# Shaping a minibinder against ComFB

The target is ComFB, a competence protein from Bacillota. Its binding site is a mostly helical surface where exposed hydrophobic side chains lie among charged residues, beside a polar loop.

Target sequence: MELVNYTEIWVRQVLDEMLAKRRDICTCEQCRLDMLAMALNRLKPNYVVSQHGSVYTKIKMLEQQQNTDVIAEVVKAMEQVSKNPRHLA

Starting 88-residue minibinder: DEANKELFLEQAEEQMDRNAELVLEILKENFDGEEFEELKEKVEKALKKFKRELRKLKKDEFDESFYKSVKKEYREALEILLELADKR

Predicted starting complex, target first:
């Protein structure tokens, strides 16, 4: 049993998957963290208490994924950070 | 910008694929035989409909209206999947 933020889990999953498919933008750790921060600051956290292997935990994971706002904010963050990467500073 | 539209749609489809897989896991734990196959068919049908609707949206401009349209289709498909998962 643990406290988790499902918004953060989903943002990390989506961002890493999208960065793996983009070879035309910087994917260094600073840019990745800047994208994560930007996306997370635009989304509501979704803290839940999770239990391993339970059917209720699986259903709760599905329920927290009822919209595409996470995907949209990740795309916007990727676009904004890639235009002005801080790794050049 | 067209690359970001494609990524967005692809990610929405991939996430729905994972949602469907999770629902099938739940159903397999609670149903078997012909009953499971009937529910699996409903899950696959909902997934196919979602992907078909997203292909129609590919033609639209990549703006806030586009995000809202995809959000609507995604939510509708996931609600069907959640309803099926609740039959356990």
């Amino acid at each position: 049993m643990e406290l988790v933020n499902y918004t953060e889990i989903w943002v990390r999953q989506v961002l890493d998957e999208m960065l793996a498919k983009r070879r035309d933008i910087c994917t260094c750790e600073q840019c990745r963290l800047d994208m994560l921060a930007m996306a997370l600051n635009r989304l509501k956290p979704n803290y839940v208490v999770s239990q391993h292997g339970s059917v209720y935990t699986k259903i709760k994971m599905l329920e927290q994924q009822q919209n595409t706002d996470v995907i949209a904010e990740v795309v916007k963050a990727m676009e904004q950070v890639s235009k002005n990467p801080r790794h050049l500073a | 910008d067209e690359a970001n539209k494609e990524l967005f749609l692809e990610q929405a489809e991939e996430q729905m694929d994972r949602n469907a897989e999770l629902v099938l896991e739940i159903l397999k734990e609670n149903f078997d035989g012909e009953e499971f196959e009937e529910l699996k068919e409903k899950v696959e049908k909902a997934l196919k409909k979602f992907k078909r609707e997203l292909r129609k949206l590919k033609k639209d401009e990549f703006d806030e209206s586009f995000y809202k349209s995809v959000k609507k289709e995604y939510r509708e498909a996931l609600e069907i999947l959640l309803e099926l998962a609740d039959k356990r």

The binder's first helix runs from target Val75 and Arg22, past Met18 and Ile71, to Leu62 and Lys58. Its third helix covers the target loop from Gln66 to Thr68, along with target Ala72 and Lys76. All structures and effects described here come from computation, not from an assay.

Each mutant is compared with the template, the best design so far, and its mutations carry forward only if it becomes the new template. Residues belong to the binder unless assigned to the target.

## The first helix and its neighbors

Mutant 1 changes Phe8 to Asn, Glu14 to Tyr and Gln15 to Met, and is predicted to impair binding severely. In the template, Phe8 nestles among target Thr68, Ile71, Ala72 and Val75, Glu14 pairs with target Lys21, and Gln15 hydrogen-bonds to target Trp10 and Gln13. The mutant cannot be placed reliably, perhaps because a small, polar Asn cannot cover that hydrophobic patch.

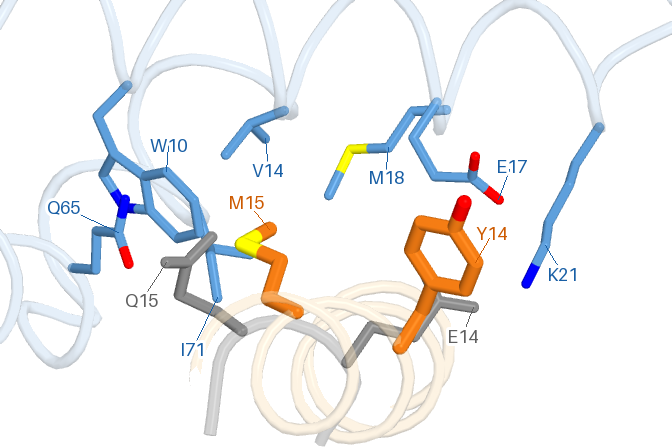
Gln15 to Met and Glu14 to Tyr near target Trp10, Glu17 and Lys21, with old side chains gray, new ones orange and target residues blue. Dashes in these pictures mark polar contacts in a single prediction; the text counts only contacts that most of the models share.

Mutant 2 combines Glu14 to Ile, Asn19 to Asp and Glu44 to Lys, leaving predicted binding about the same. Ile14 gives up the salt bridge to target Lys21, Asp19 gains a hydrogen bond to target Asn67, and position 44 stays off the interface. The bridge may be dispensable, or the changes may offset each other.

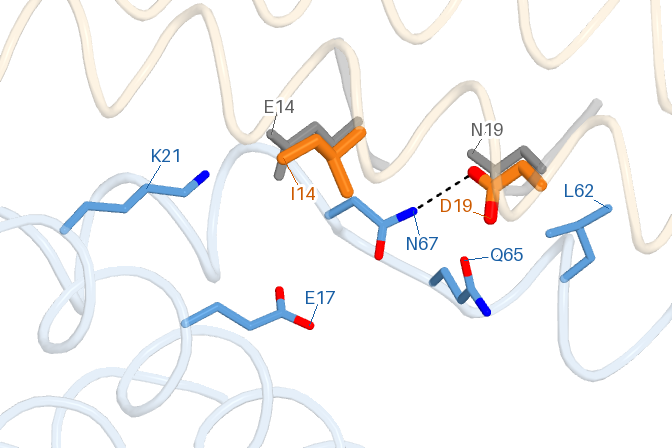
Asn19 to Asp and Glu14 to Ile, with target Lys21, Leu62 and Asn67.

For mutant 3, Phe8 to Tyr with Gln15 to Ala, the predicted effect is strongly negative. No dependable bound structure emerges. The added hydroxyl may be costly to bury, and Ala is probably too short to reach target Trp10.

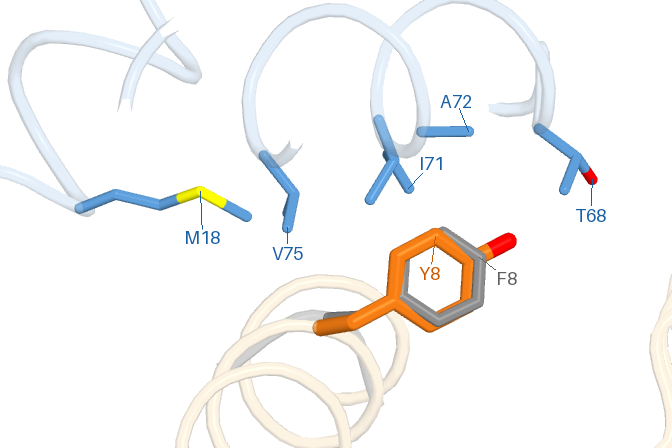
Phe8 to Tyr beside target Ile71, Ala72 and Val75.

Mutant 4, Gln11 to Met with Tyr67 to Ile, is expected to reduce affinity greatly. Met11 still lies against target Val14, Met18 and Ile71, but lacks the hydrogen bond to target Glu17. Ile67 keeps target Ala72 and loses Lys76, suggesting that the reach of Tyr matters.

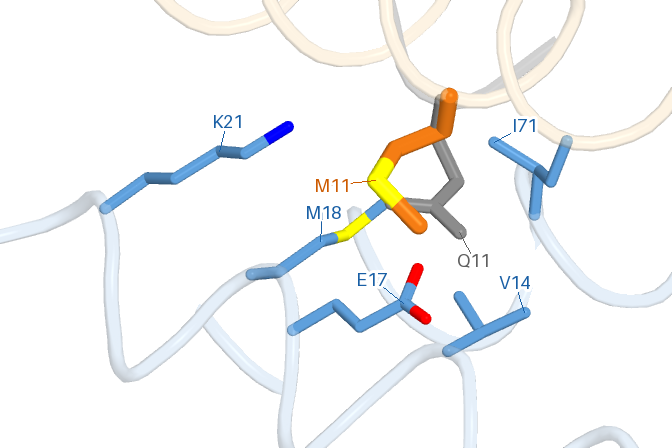
Gln11 to Met among target Val14, Glu17, Met18 and Ile71.

Changing Leu22 to Phe and Glu29 to Gln in mutant 5 is predicted to diminish binding sharply. Leu22 touches target Lys58 and Leu62, whereas Phe retains only the lysine. Glu29 had merely grazed target Val55, so a poorly fitting ring is the likelier cause.

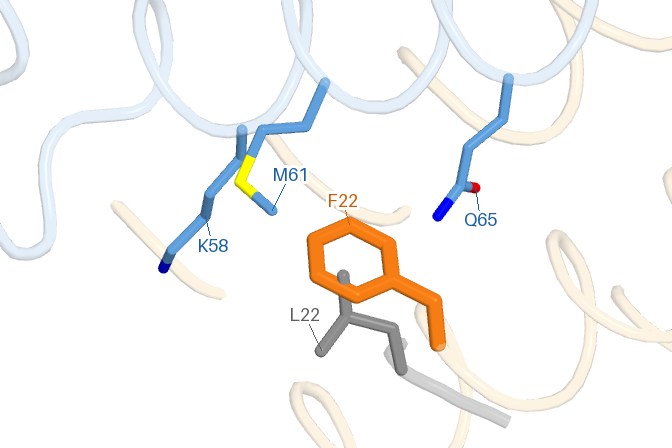
Leu22 to Phe near target Lys58 and Met61, with the old binder laid onto the new pose.

## The ends and flanks of the interface

Mutant 6 carries Asp1 to Ser, Asn4 to Pro and Leu82 to Ile, and is predicted to improve binding. Pro4 rests against target Glu79, replacing the contacts of Asn with target Arg22 and Val75. Ile82 preserves those with target Leu62 and Glu63, while Ser1 makes no lasting contact. Proline often suits a helix's first turn, though the contacts alone do not explain the gain. This mutant becomes the template.

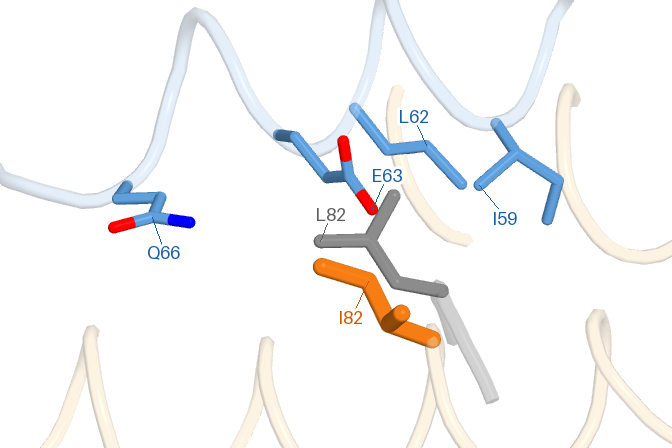
Leu82 to Ile beside target Leu62 and Glu63.

In mutant 7, Pro4 to Arg, Glu64 to Ser and Val70 to Asn have a large negative predicted effect. The binder's placement becomes uncertain. Val70 had only brushed target Thr68, so removing the proline or the salt bridge from Glu64 to target Lys76 may matter more.

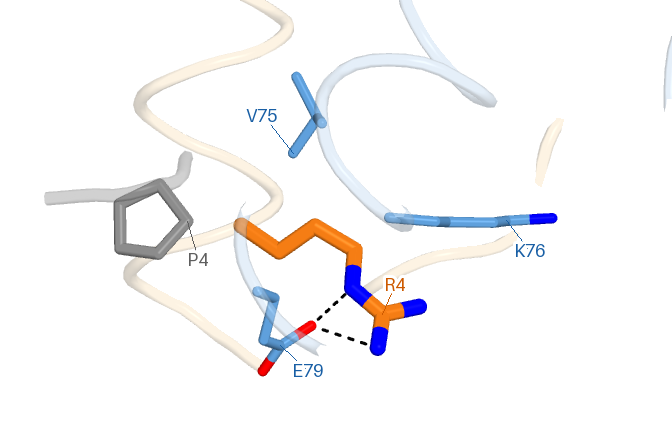
Pro4 to Arg near target Val75, Lys76 and Glu79.

Mutant 8 changes Phe8 to Leu, Glu14 to Tyr and Leu22 to Tyr, and is expected to reduce affinity steeply. There is no trustworthy complex to inspect. Leu may underfill the space around target Ile71 and Val75, while Tyr22 may be too bulky beside target Leu62.

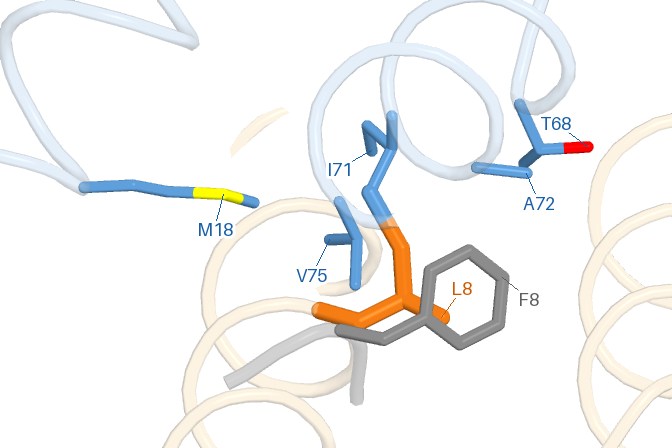
Phe8 to Leu, with target Thr68, Ile71, Ala72 and Val75.

Leu7 to Val, Leu22 to Met and Asp86 to Pro make up mutant 9, which is predicted to impair binding. Val7 touches target Met18 in place of Lys21 and Arg22. Met22 keeps its partners, but Glu25 loses its salt bridge to target Lys58. Pro86 might also fray the third helix.

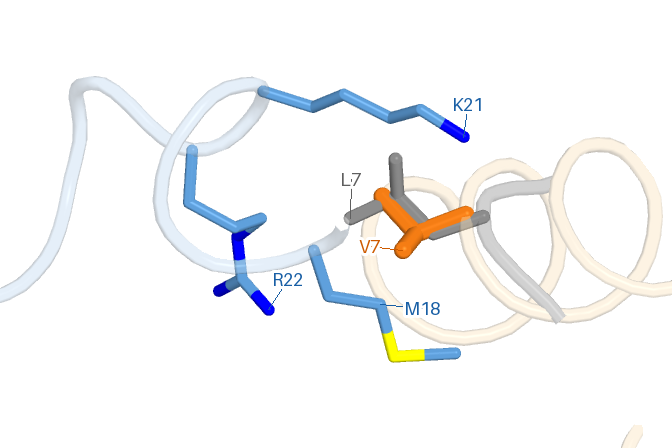
Leu7 to Val beside target Met18, Lys21 and Arg22.

## The third helix and the target loop

The predicted effect of mutant 10, with Glu64 to Arg, Tyr67 to Phe and Tyr74 to Gln, is strongly negative. Positions 64 and 67 both lose target Lys76, whose positive charge should repel Arg. Gln74 hydrogen-bonds to target Thr68 but no longer touches Gln66, so it may be a poor substitute for a ring spread across the loop.

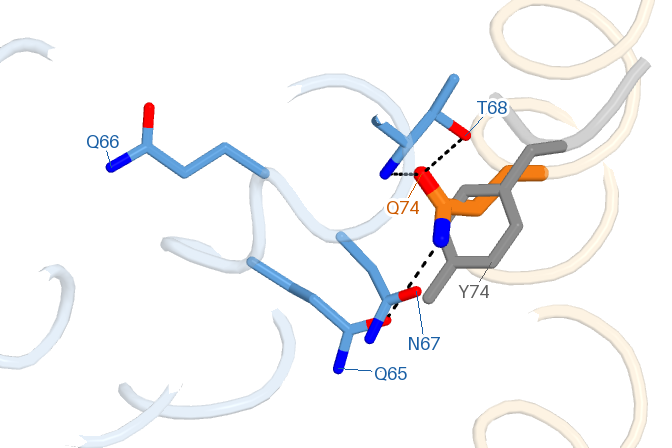
Tyr74 to Gln against target Gln66, Asn67 and Thr68.

Mutant 11 pairs Pro4 to Lys with Tyr74 to His and is predicted to diminish binding greatly. Lys4 gains a salt bridge to target Glu79. His74 hydrogen-bonds to target Gln65 and still touches Thr68, but gives up Gln66 and Asn67. The new polar contacts apparently cannot make up for losing the proline or the loop coverage.

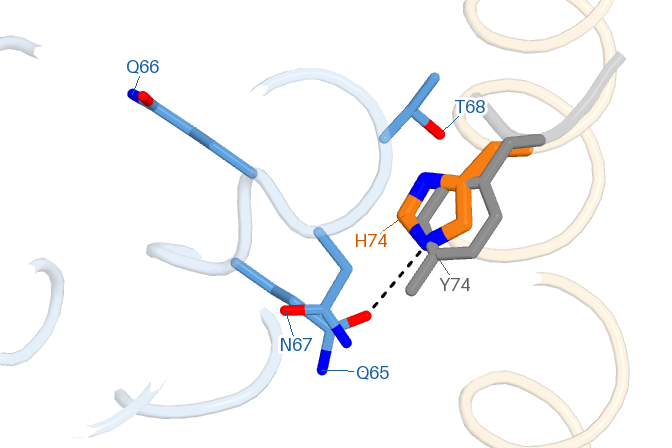
Tyr74 to His beside the target loop from Gln65 to Thr68.

## The central face and the patch around target Leu62

Mutant 12 introduces Gln11 to Leu, Leu22 to Asp and Glu29 to Arg, and is predicted to impair binding heavily. Leu11 retains only target Met18, and Asp22 disengages from target Lys58 and Leu62. Arg29 removes the salt bridge that Glu29 makes to target Lys58 in this template. Lost packing and charge reversal plausibly both contribute.

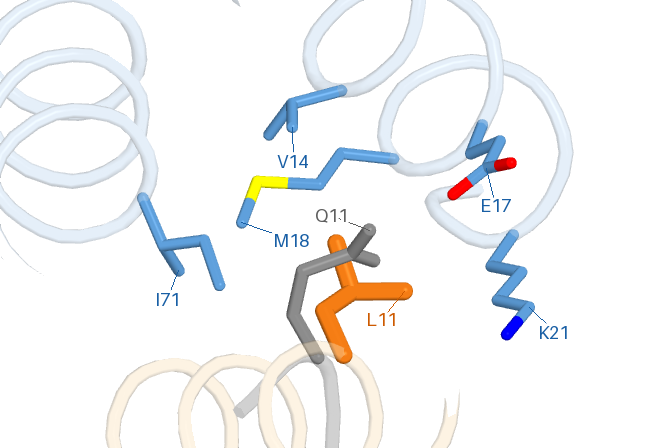
Gln11 to Leu near target Val14, Met18 and Ile71.

Mutant 13, Gln11 to Met with Leu78 to Met, is predicted to boost binding. Met11 exchanges the hydrogen bond to target Glu17 for packing along Glu17 and Lys21, keeping target Met18 and Ile71. Met78 reaches target Leu62 as well as Gln66. Flexible, nonpolar chains seem to fit these surfaces. Met11 also appeared in mutant 4, which casts suspicion on Ile67 there, although neither methionine is tested alone. Both enter the template.

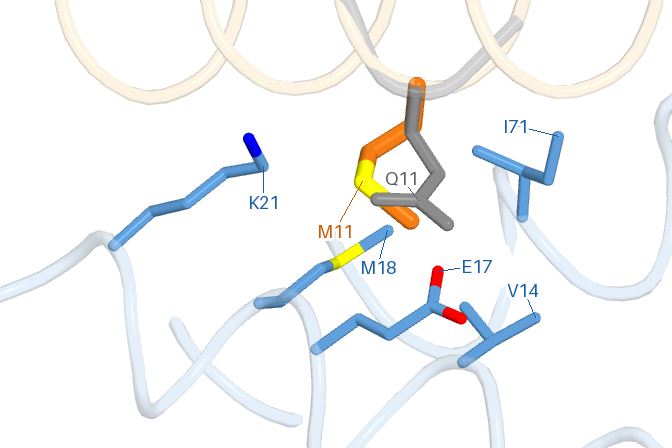
Gln11 to Met, with target Glu17, Met18, Lys21 and Ile71.

With Ala12 to Val, Gly33 to Pro and Glu53 to Gln, mutant 14 shows essentially no change in predicted affinity. Val12 sits more closely against target Thr68 and Ile71, but Phe8 loses target Thr68 and Lys71 loses target Asn67, possibly an even trade. Positions 33 and 53 lie outside the interface.

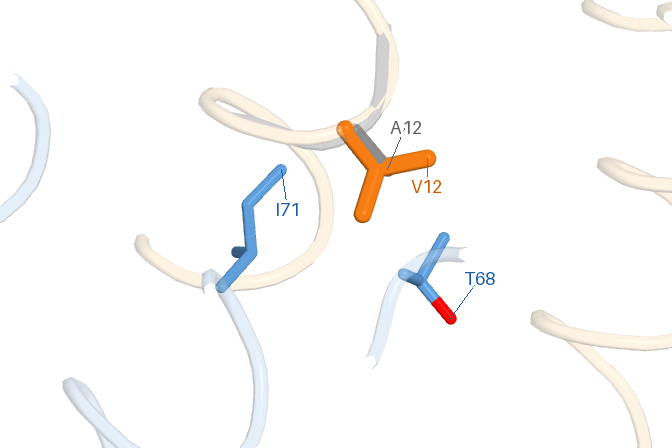
Ala12 to Val beside target Thr68 and Ile71.

Mutant 15 changes Leu22 to Glu, Leu57 to Ile and Ser69 to Asp, and is expected to reduce affinity sharply. Of these positions only 22 meets the target, and Glu just skims target Lys58 and Leu62. Salt bridges from Glu25 and Glu64 also disappear. Despite the nearby lysine, this spot appears to prefer a nonpolar side chain.

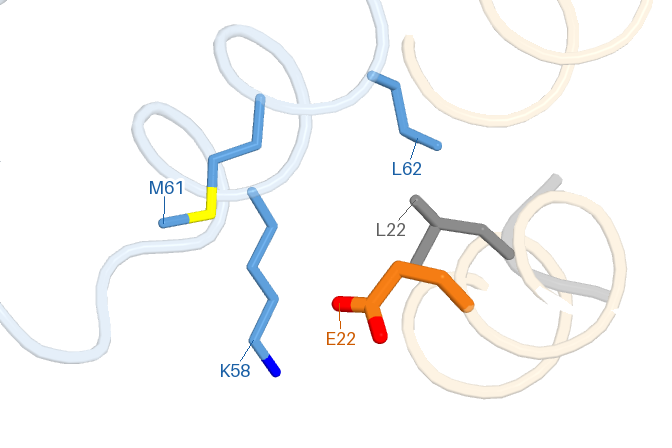
Leu22 to Glu near target Lys58, Met61 and Leu62.

For Asn19 to Asp, Asn30 to Leu and Tyr67 to Leu, in mutant 16, the predicted effect is negative. Asp19 loosens from target Leu62, and position 30 remains unengaged. Leu67 holds target Ala72 but misses Lys76, as Ile and Phe did, again suggesting a need for the full length of Tyr.

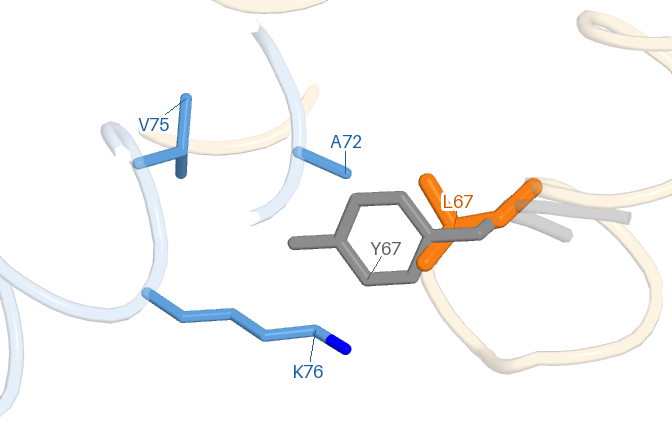
Tyr67 to Leu beside target Ala72 and Lys76.

Mutant 17 combines Met11 to Gly, Gln15 to Met and Leu22 to Trp, and is predicted to diminish binding drastically. Gly11 surrenders most of the packing around target Met18 and may destabilize the helix. Met15 loses the template's hydrogen bond to target Gln65. Trp22 trades target Lys58 for Trp10 and Met61, which apparently does not compensate.

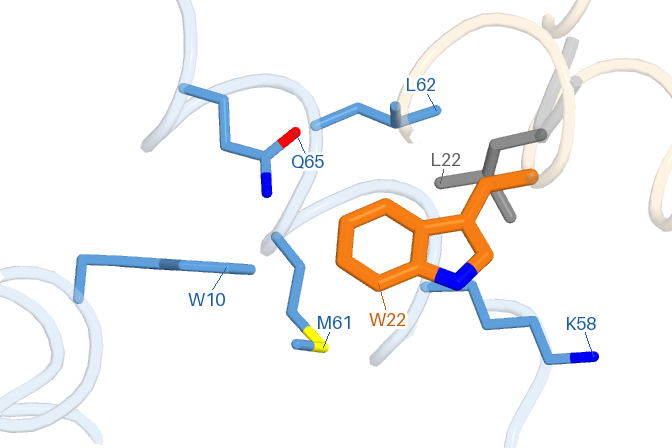
Leu22 to Trp among target Trp10, Lys58, Met61 and Leu62.

Mutant 18, Asn19 to Asp with Asp86 to Lys, is predicted to impair binding. Asp19 gains hydrogen bonds to target Gln65 and Asn67, and Lys86 meets target Ile59 and pairs with Glu63. However, Gln15, Val23 and Glu25 lose their links to target Gln65, Leu62 and Lys58, respectively. The new contacts may displace more useful ones.

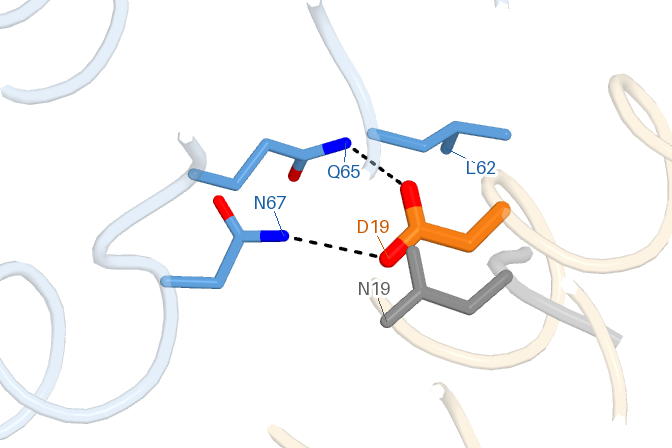
Asn19 to Asp near target Leu62, Gln65 and Asn67.

## The whole interface

The best design is mutant 13, which is expected to enhance affinity greatly over the start. It carries Asp1 to Ser, Asn4 to Pro, Gln11 to Met, Leu78 to Met and Leu82 to Ile, and its interface is predicted with confidence.

Final sequence: SEAPKELFLEMAEEQMDRNAELVLEILKENFDGEEFEELKEKVEKALKKFKRELRKLKKDEFDESFYKSVKKEYREAMEILIELADKR

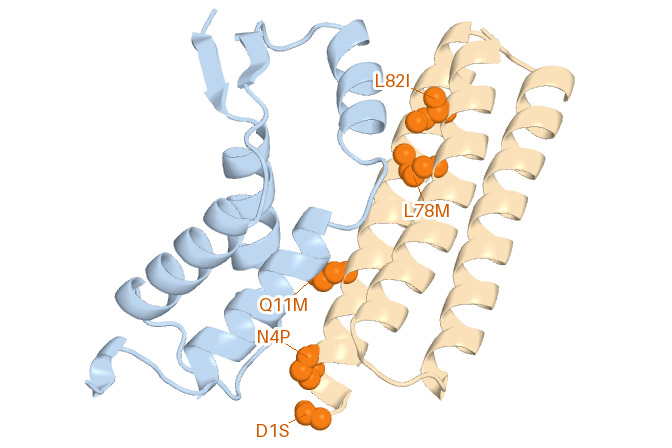
The final complex, with the target pale blue, the binder pale orange and side chains that differ from the start as orange spheres.

Because every mutant combines mutations, preferences at single positions are inferences. The predictions favor a hydrophobic stripe on the first helix: Leu7 and Met11 against target Met18 and Lys21, Phe8 over target Ile71, Ala72 and Val75, and Leu22 between target Lys58 and Leu62. On the third helix they favor Tyr67 reaching target Lys76, Tyr74 covering the loop, and nonpolar Met78 and Ile82 against target Leu62 and Gln66.

Around this core, the favored design has Pro4 early in the first helix, Gln15 hydrogen-bonded to target Gln65, and complementary charges. Glu10 and Glu14 face target Lys21, Glu25 and Glu29 face target Lys58, and Glu64 faces target Lys76, while Arg18 and Lys71 meet target Glu17 and Asp69.

The predictions argue against replacing Phe8, shortening either interface tyrosine, putting acidic or aromatic residues at position 22, or reversing the charges that face the target's lysines. Extra hydrogen bonds and salt bridges are not expected to help when they come at the cost of established packing.